# Side-chain swaps in a minibinder against an invasion associated locus B family protein

The target was an invasion associated locus B family protein from Pedomonas.

Target sequence: MPHFRALFAPPAPNMVALGLTACALLMAAPTAKAKEAIGAYGDWAAFRDEAEGKCYIVSPPSQTRASARNIRRGAAALSVGVWPGKKIDGQVYAEVGFNMDAGKPVTLKVGSRSFTLLPDGESAWAENGGADETIVGALRRGSTAEVSSTSTRGTQVTDRYSLKGFSAALDAARRACSGKNGAKNGG

Starting binder: QDLTFTFQDDDGRTLTLTQAGFEELLKKLGIEPPTFDDSMSPAEMAMIMIRYLRLVRRRRRRQ

Predicted complex (target, then binder):
Amino acid sequence: MPHFRALFAPPAPNMVALGLTACALLMAAPTAKAKEAIGAYGDWAAFRDEAEGKCYIVSPPSQTRASARNIRRGAAALSVGVWPGKKIDGQVYAEVGFNMDAGKPVTLKVGSRSFTLLPDGESAWAENGGADETIVGALRRGSTAEVSSTSTRGTQVTDRYSLKGFSAALDAARRACSGKNGAKNGG
Amino acid sequence: QDLTFTFQDDDGRTLTLTQAGFEELLKKLGIEPPTFDDSMSPAEMAMIMIRYLRLVRRRRRRQ
């Protein structure tokens, strides 16, 4: 019944007079969203961030354990970024949703493997691109991952992530950003 | 402009839709399409997308 917005998009007004500038705005009217969903794969979602020229995959925790109650906390996530303009094909980072104690380790465990992440405020990153590559390899082969960190108040928090769909999500992000437009459809 | 959405379920089956096709599928399932804005964190956006995958998967099992 009511796709009113389409039919009433011309609110009669020829605001065109103001509108020489507004005509320029109309040329930009489809606000290209800075972030576009590519897909969802098991417990992972893939997005394109056109403003930054990157793609990324992200998953929220499936479980969280903490050494204390009453933790004020923002959203937590484990992510992998792809930024072809910088030749980054898998930058691993974790968001923990609280300010971390920089003097305490941040540990990413995947199966029996344990990796160190470097905290910076509420985010933690691998030490370098070599570490990123090794961690991504482990994540592709694993079933779960756990990020353990310590807040500035001393609370220890472990976030557990399902890796179901990790490889498919990462492949989709790489295709979306590594191919130049991905659209060499000559025919 | 030519946005596509890909869903892959546990069985490895994939479904790729245009934005219009995705919205139509959600309408058939009685689900309001999601909106994403610049204030949303990546985690919030991921939770929305993963929830939609699960809803689509449930409904397709009935057909």

All structures and binding outcomes here are computer predictions, not measurements.

## The binder's strand and the start of its second helix

The first mutant was L3F + T6L + F36W. The starting binder had no reliable placement on the target, so the old residues had no assignable contacts. The mutant was predicted to bind more weakly. It was no better placed, leaving the loss unexplained.

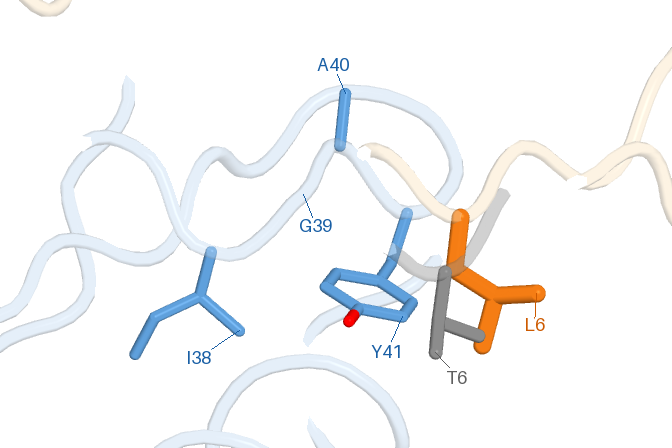
T6L near target I38, G39, A40 and Y41, with the old side chain gray, the new one orange and target residues blue. Throughout, dashed lines are the polar contacts of just the one model drawn; some don't hold up in repeat predictions, and the text doesn't count them.

A43→G removed a methyl group from the second helix, again at a position without known contacts. The swap was predicted to be harmless, but the binding mode remained unresolved and the starting design stayed the parent.

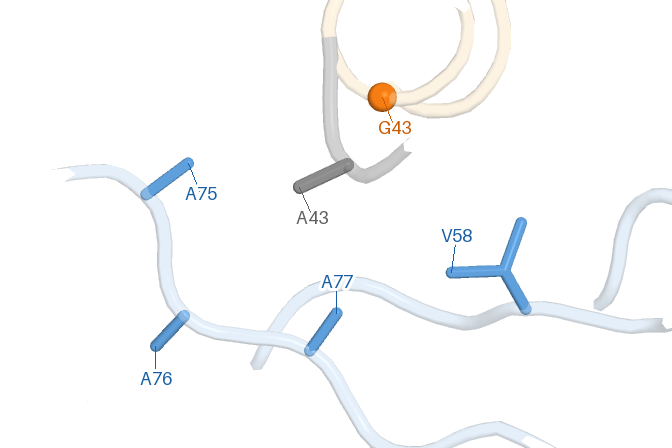
A43G near target V58, A75, A76 and A77.

F5→M + P42→D changed a strand residue and a helix residue, neither with an established partner. This mutant was a better predicted binder and became the parent. It settled into a defined position, with M5 against target F8 and A37. Binder D42 formed a salt bridge with target K35, hydrogen-bonded to Y56 and lay against Y56 and V58. A carboxylate paired with both a lysine and a tyrosine plausibly anchored the helix despite the like charge of nearby target E95, though M5 may have shared the credit.

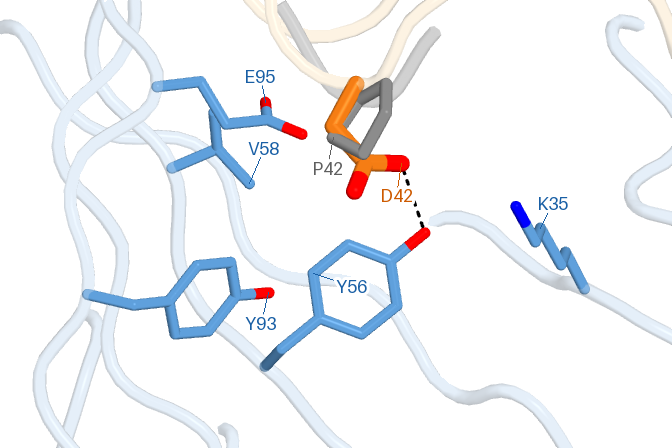
P42D among target K35, Y56, V58, Y93 and E95.

## The strand pairing and nearby loops

Next came Q8→R + D10→S + R54→K. Binder Q8 had paired its backbone with target A40 and G42 and rested on Y41. D10 had grazed target G42 and K164, and R54 had formed a salt bridge with target D43. The set was expected to reduce affinity, and the placement became uncertain. Adding positive charge and removing an acid near target K164 may have been unfavorable, as may the shorter reach of lysine at 54.

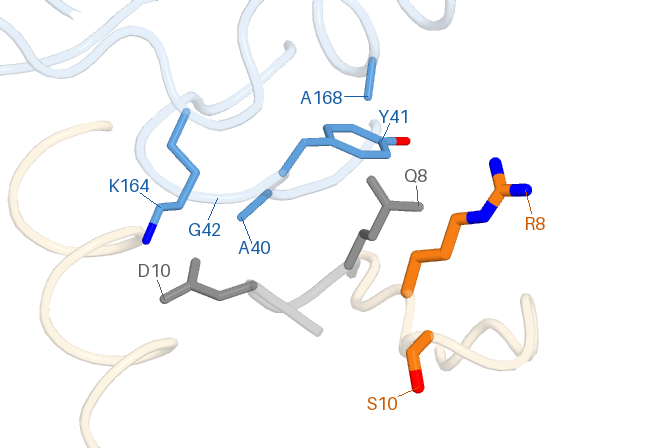
Q8R and D10S near target A40, Y41, G42, K164 and A168.

Q8→V + F36→Y + D37→S revisited the strand residue on target Y41. Binder F36 had touched target F4, while D37 had no consistent partner. Predicted affinity was essentially unchanged, and the parent was kept. V8 preserved the backbone bonds and the Y41 contact, suggesting that the pairing did not require glutamine. The binder shifted, with Y36 meeting target K33 and binder T6 losing touch with Y41.

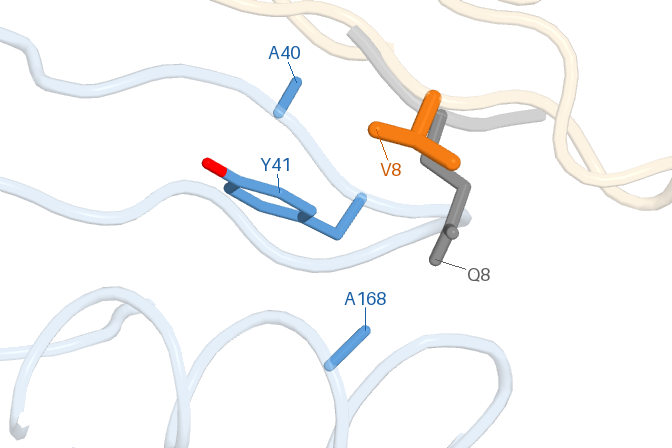
Q8V beside target A40, Y41 and A168.

S41→G + A43→P altered the entry to the second helix. S41 had brushed target A75, and A43 had lightly touched target V58 and A75 through A77. The mutant was predicted to bind more weakly and could not be placed reliably. Such faint contacts explained little, but a flexible glycine and a rigid proline flanking binder D42 may have disturbed its position.

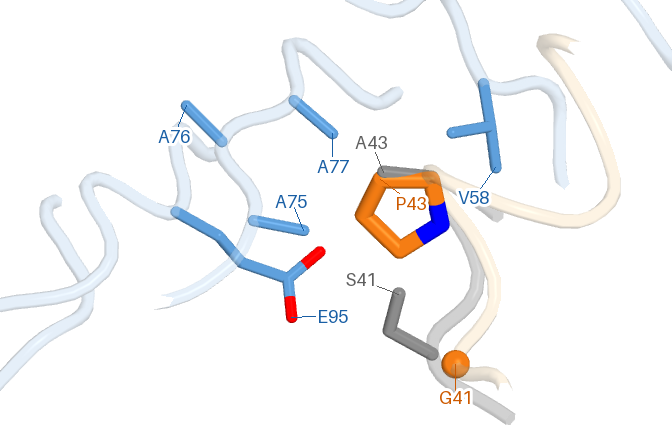
A43P and S41G near target V58, A75, A76, A77 and E95.

## The face of the second helix

M49→L replaced a methionine lying across target A37, G39, A45 and F47. The swap was predicted to be neutral and was not carried forward. L49 kept only the F47 contact, so a hydrophobic side chain reaching that ring may have been enough.

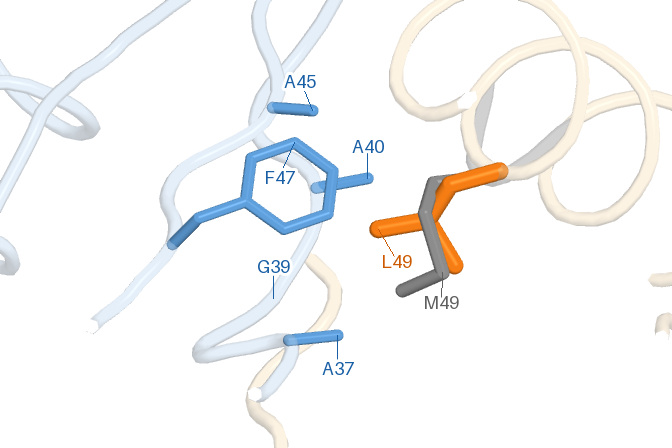
M49L over target A37, G39, A40, A45 and F47.

In F36→Y + M45→I + I50→A, binder F36 had touched target F4, M45 had met F4 and F47, and I50 had sat on target D43, W44 and P60. This was a far poorer predicted binder, with no dependable binding mode. Y36 had been tolerated in another combination, which cast suspicion on the helix swaps. Alanine probably left a gap at 50, and isoleucine, branched next to the backbone, may have fitted badly at 45.

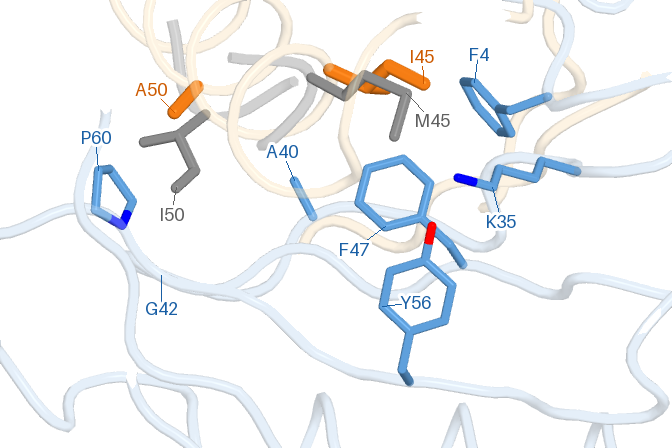
I50A and M45I, laid onto the parent's pose, with target F4, K35, F47, Y56 and P60.

T6→S + D38→A + M45→L followed. Binder T6 had made backbone bonds to target I38 and A40 and leaned on Y41. D38 had only skimmed target H3, and M45 had contacted F4 and F47. The combination was predicted to be harmful, and its position was unresolved. Serine lacks threonine's methyl group and favors strands less, so the pairing may have loosened, but no swap was tested alone.

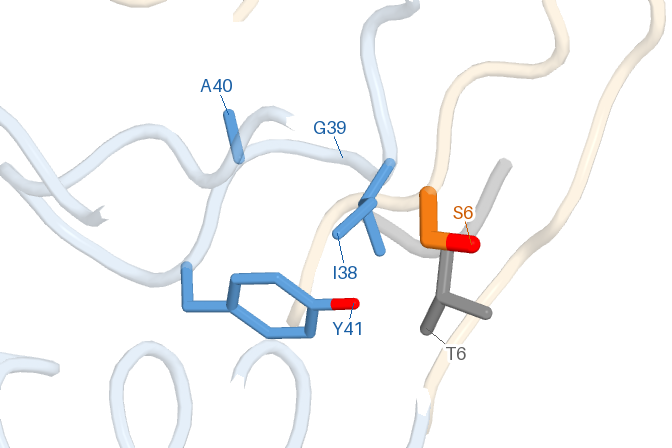
T6S beside target I38, G39, A40 and Y41.

I50→R + L53→F put larger residues where I50 had covered target D43, W44 and P60 and L53 had touched target G42. The pair was expected to reduce affinity, and no clear placement survived. Arginine may have suited the partly nonpolar patch poorly despite the nearby acid, or phenylalanine may have crowded the target backbone.

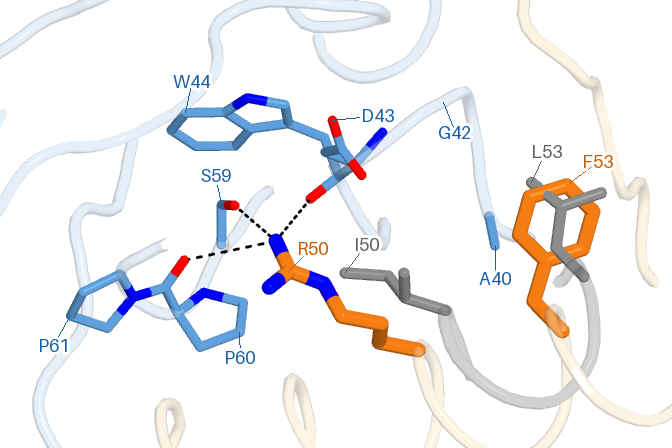
I50R and L53F near target A40, G42, D43, W44 and P60.

## Both helices and the N-terminal loop

L3→E + Q19→I + D42→P touched three regions. Binder L3 had lain against target E36, and Q19 had packed on target F8 and hydrogen-bonded to its backbone. D42 had engaged target K35, Y56 and V58. The mutant was predicted to bind more weakly, with its location in doubt. Each swap had a plausible cost: E3 put an acid beside an acid, I19 could not make the side-chain hydrogen bond, and P42 gave up the salt bridge.

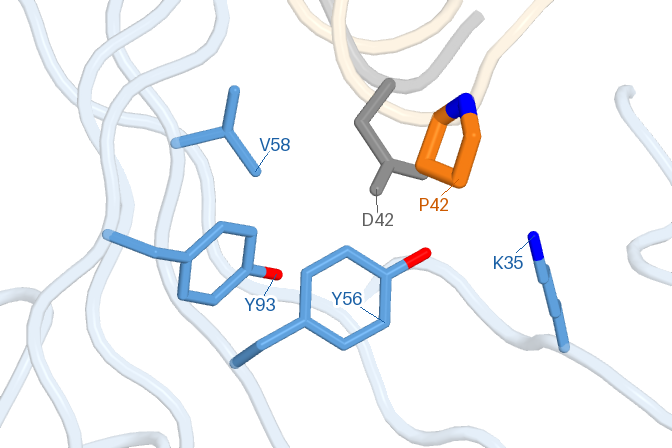
D42P, laid onto the parent's pose, with target K35, Y56, V58 and Y93.

A43→S + M49→V changed the alanine grazing target V58 and A75 through A77, along with the methionine spanning target A37, G39, A45 and F47. The result was a poorer predicted binder without a settled position. Since glycine at 43 and leucine at 49 had each been tolerated, valine may have been too short to reach target F47 or less stable in the helix. A cost from serine could not be excluded.

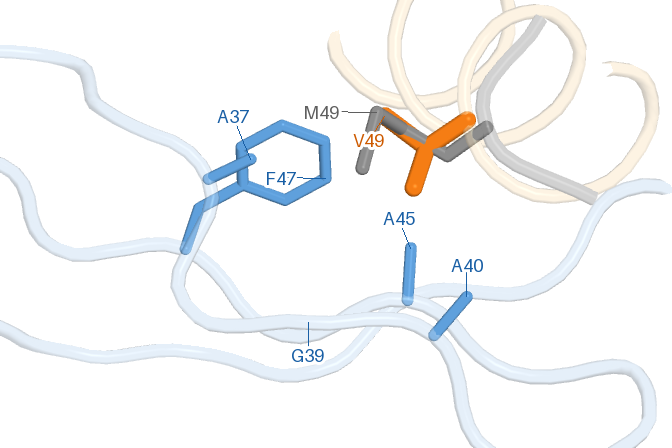
M49V over target A37, G39, A40, A45 and F47.

Q19→F replaced the first-helix glutamine that had touched target F8 and bonded to its backbone. This single swap was predicted to be harmful and left the binding mode undefined. Like isoleucine, phenylalanine has no polar group for that bond, which suggested that a greasy contact was no substitute in this parent.

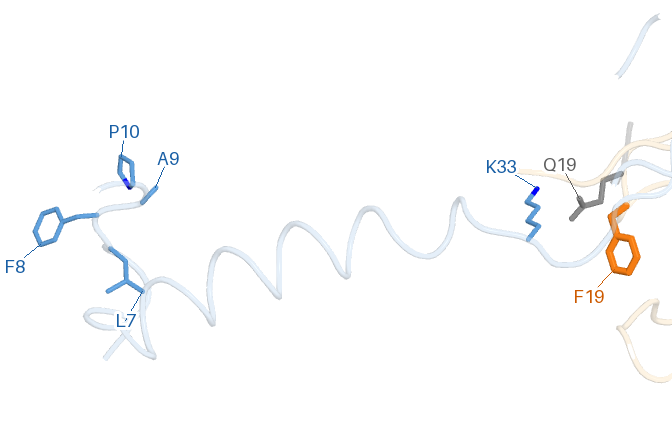
Q19F near target L7, F8, A9, P10 and K33.

In L3→K + A46→L + R54→F, the old residues had contacted target E36, V58 and D43, respectively. The mutant was predicted to bind much more weakly and had no trustworthy placement. Phenylalanine could not keep the salt bridge to target D43, and leucine was probably too bulky where alanine had fitted against V58. The separate effects were unknown.

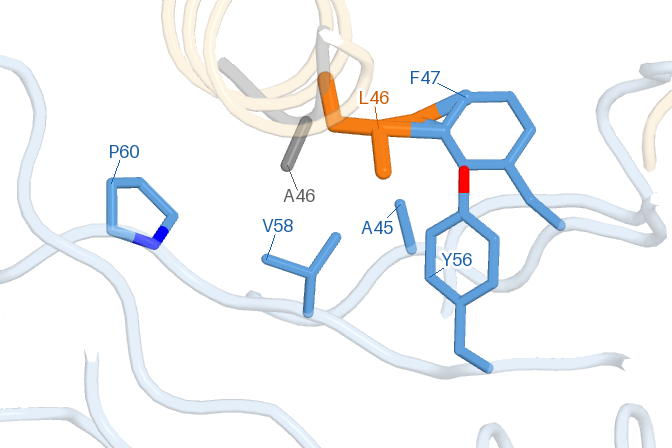
A46L among target A45, F47, Y56, V58 and P60.

## The second helix near target G42 and F47

L53→N exchanged the leucine resting on target G42 for a polar residue of similar size. The swap was expected to enhance affinity, and this mutant became the parent. N53 touched target A40 and hydrogen-bonded to the backbone of G42. Glycine leaves its backbone exposed, which probably made an amide a better partner than either leucine or the phenylalanine tried earlier.

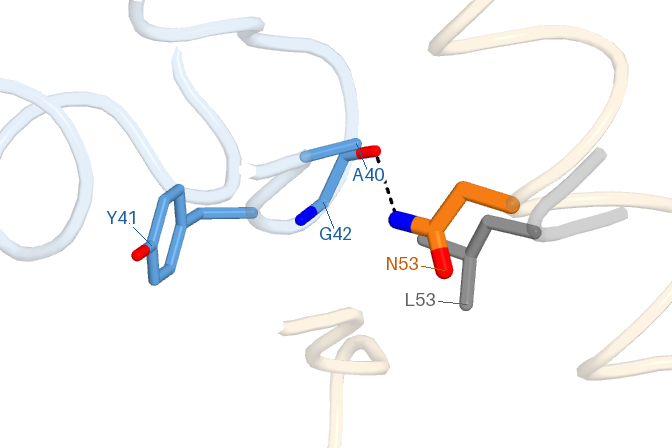
L53N beside target A40, Y41 and G42.

L3→K + M45→L + M47→S was made on that parent, where binder L3 had touched target E36, M45 had met K35 and F47, and M47 had rested on P60. The mutant was predicted to bind far more tightly and was kept. K3 stayed against target E36, with a complementary charge but no salt bridge. L45 retained target F47, while S47 only brushed P60.

The binder's middle loop also gained contacts: F36 formed a backbone bond with target K35 and packed on A37, and D37 met target A32. Shorter side chains at 45 and 47 may have let this loop settle closer. No swap could take sole credit, and K3 and L45 had each appeared in poorer predicted binders, so context seemed to matter.

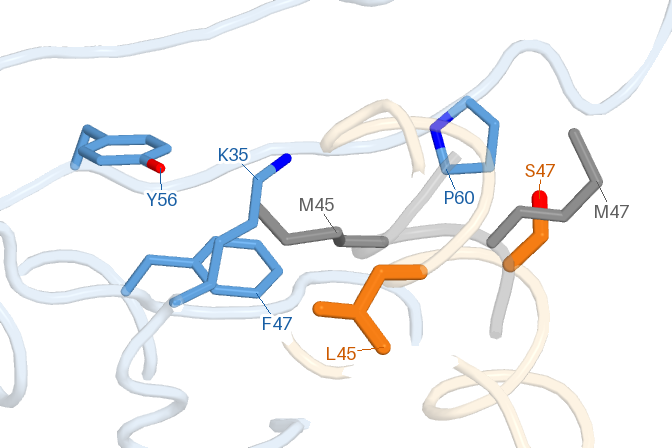
M45L and M47S near target K35, F47, Y56 and P60.

## The assembled interface

That mutant was the best overall, with a confidently modelled interface and far stronger predicted binding than the start. It carried L3→K + F5→M + P42→D + M45→L + M47→S + L53→N.

Final binder: QDKTMTFQDDDGRTLTLTQAGFEELLKKLGIEPPTFDDSMSDAELASIMIRYNRLVRRRRRRQ

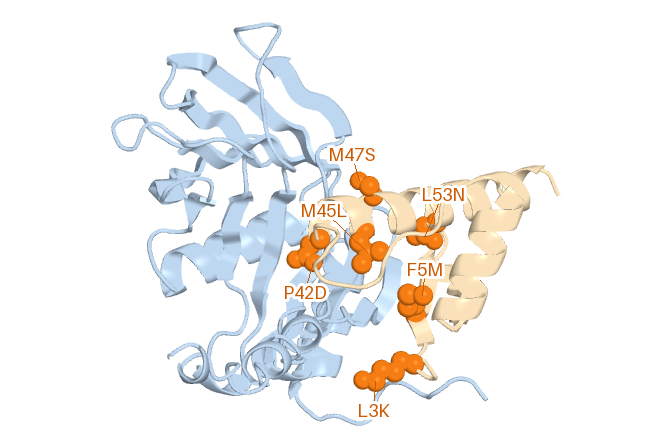
The final complex, with the target pale blue, the binder pale orange and side chains that differ from the start as orange spheres.

The predictions favored a binder strand pairing through positions 6 and 8 with the backbone of target I38, A40 and G42, with threonine at 6 and glutamine or valine at 8. Binder M5 and F7 added nonpolar packing, D10 ended up in a salt bridge with target K164, and the middle loop bonded to target K33 and K35.

On the second helix, they favored aspartate at 42 for target K35 and Y56, asparagine at 53 for the G42 backbone, and arginine at 54 for D43. Between these polar anchors, leucine at 45 and methionine or leucine at 49 suited target F47, a small residue at 46 suited V58, and isoleucine at 50 suited W44 and P60.

Phenylalanine at binder position 19 was disfavored on its own. The other cautions came from combined swaps: an acid at 3, proline at 42 or 43, isoleucine at 45, bulk at 46 or 53, valine at 49, alanine or arginine at 50, and loss of the arginine at 54.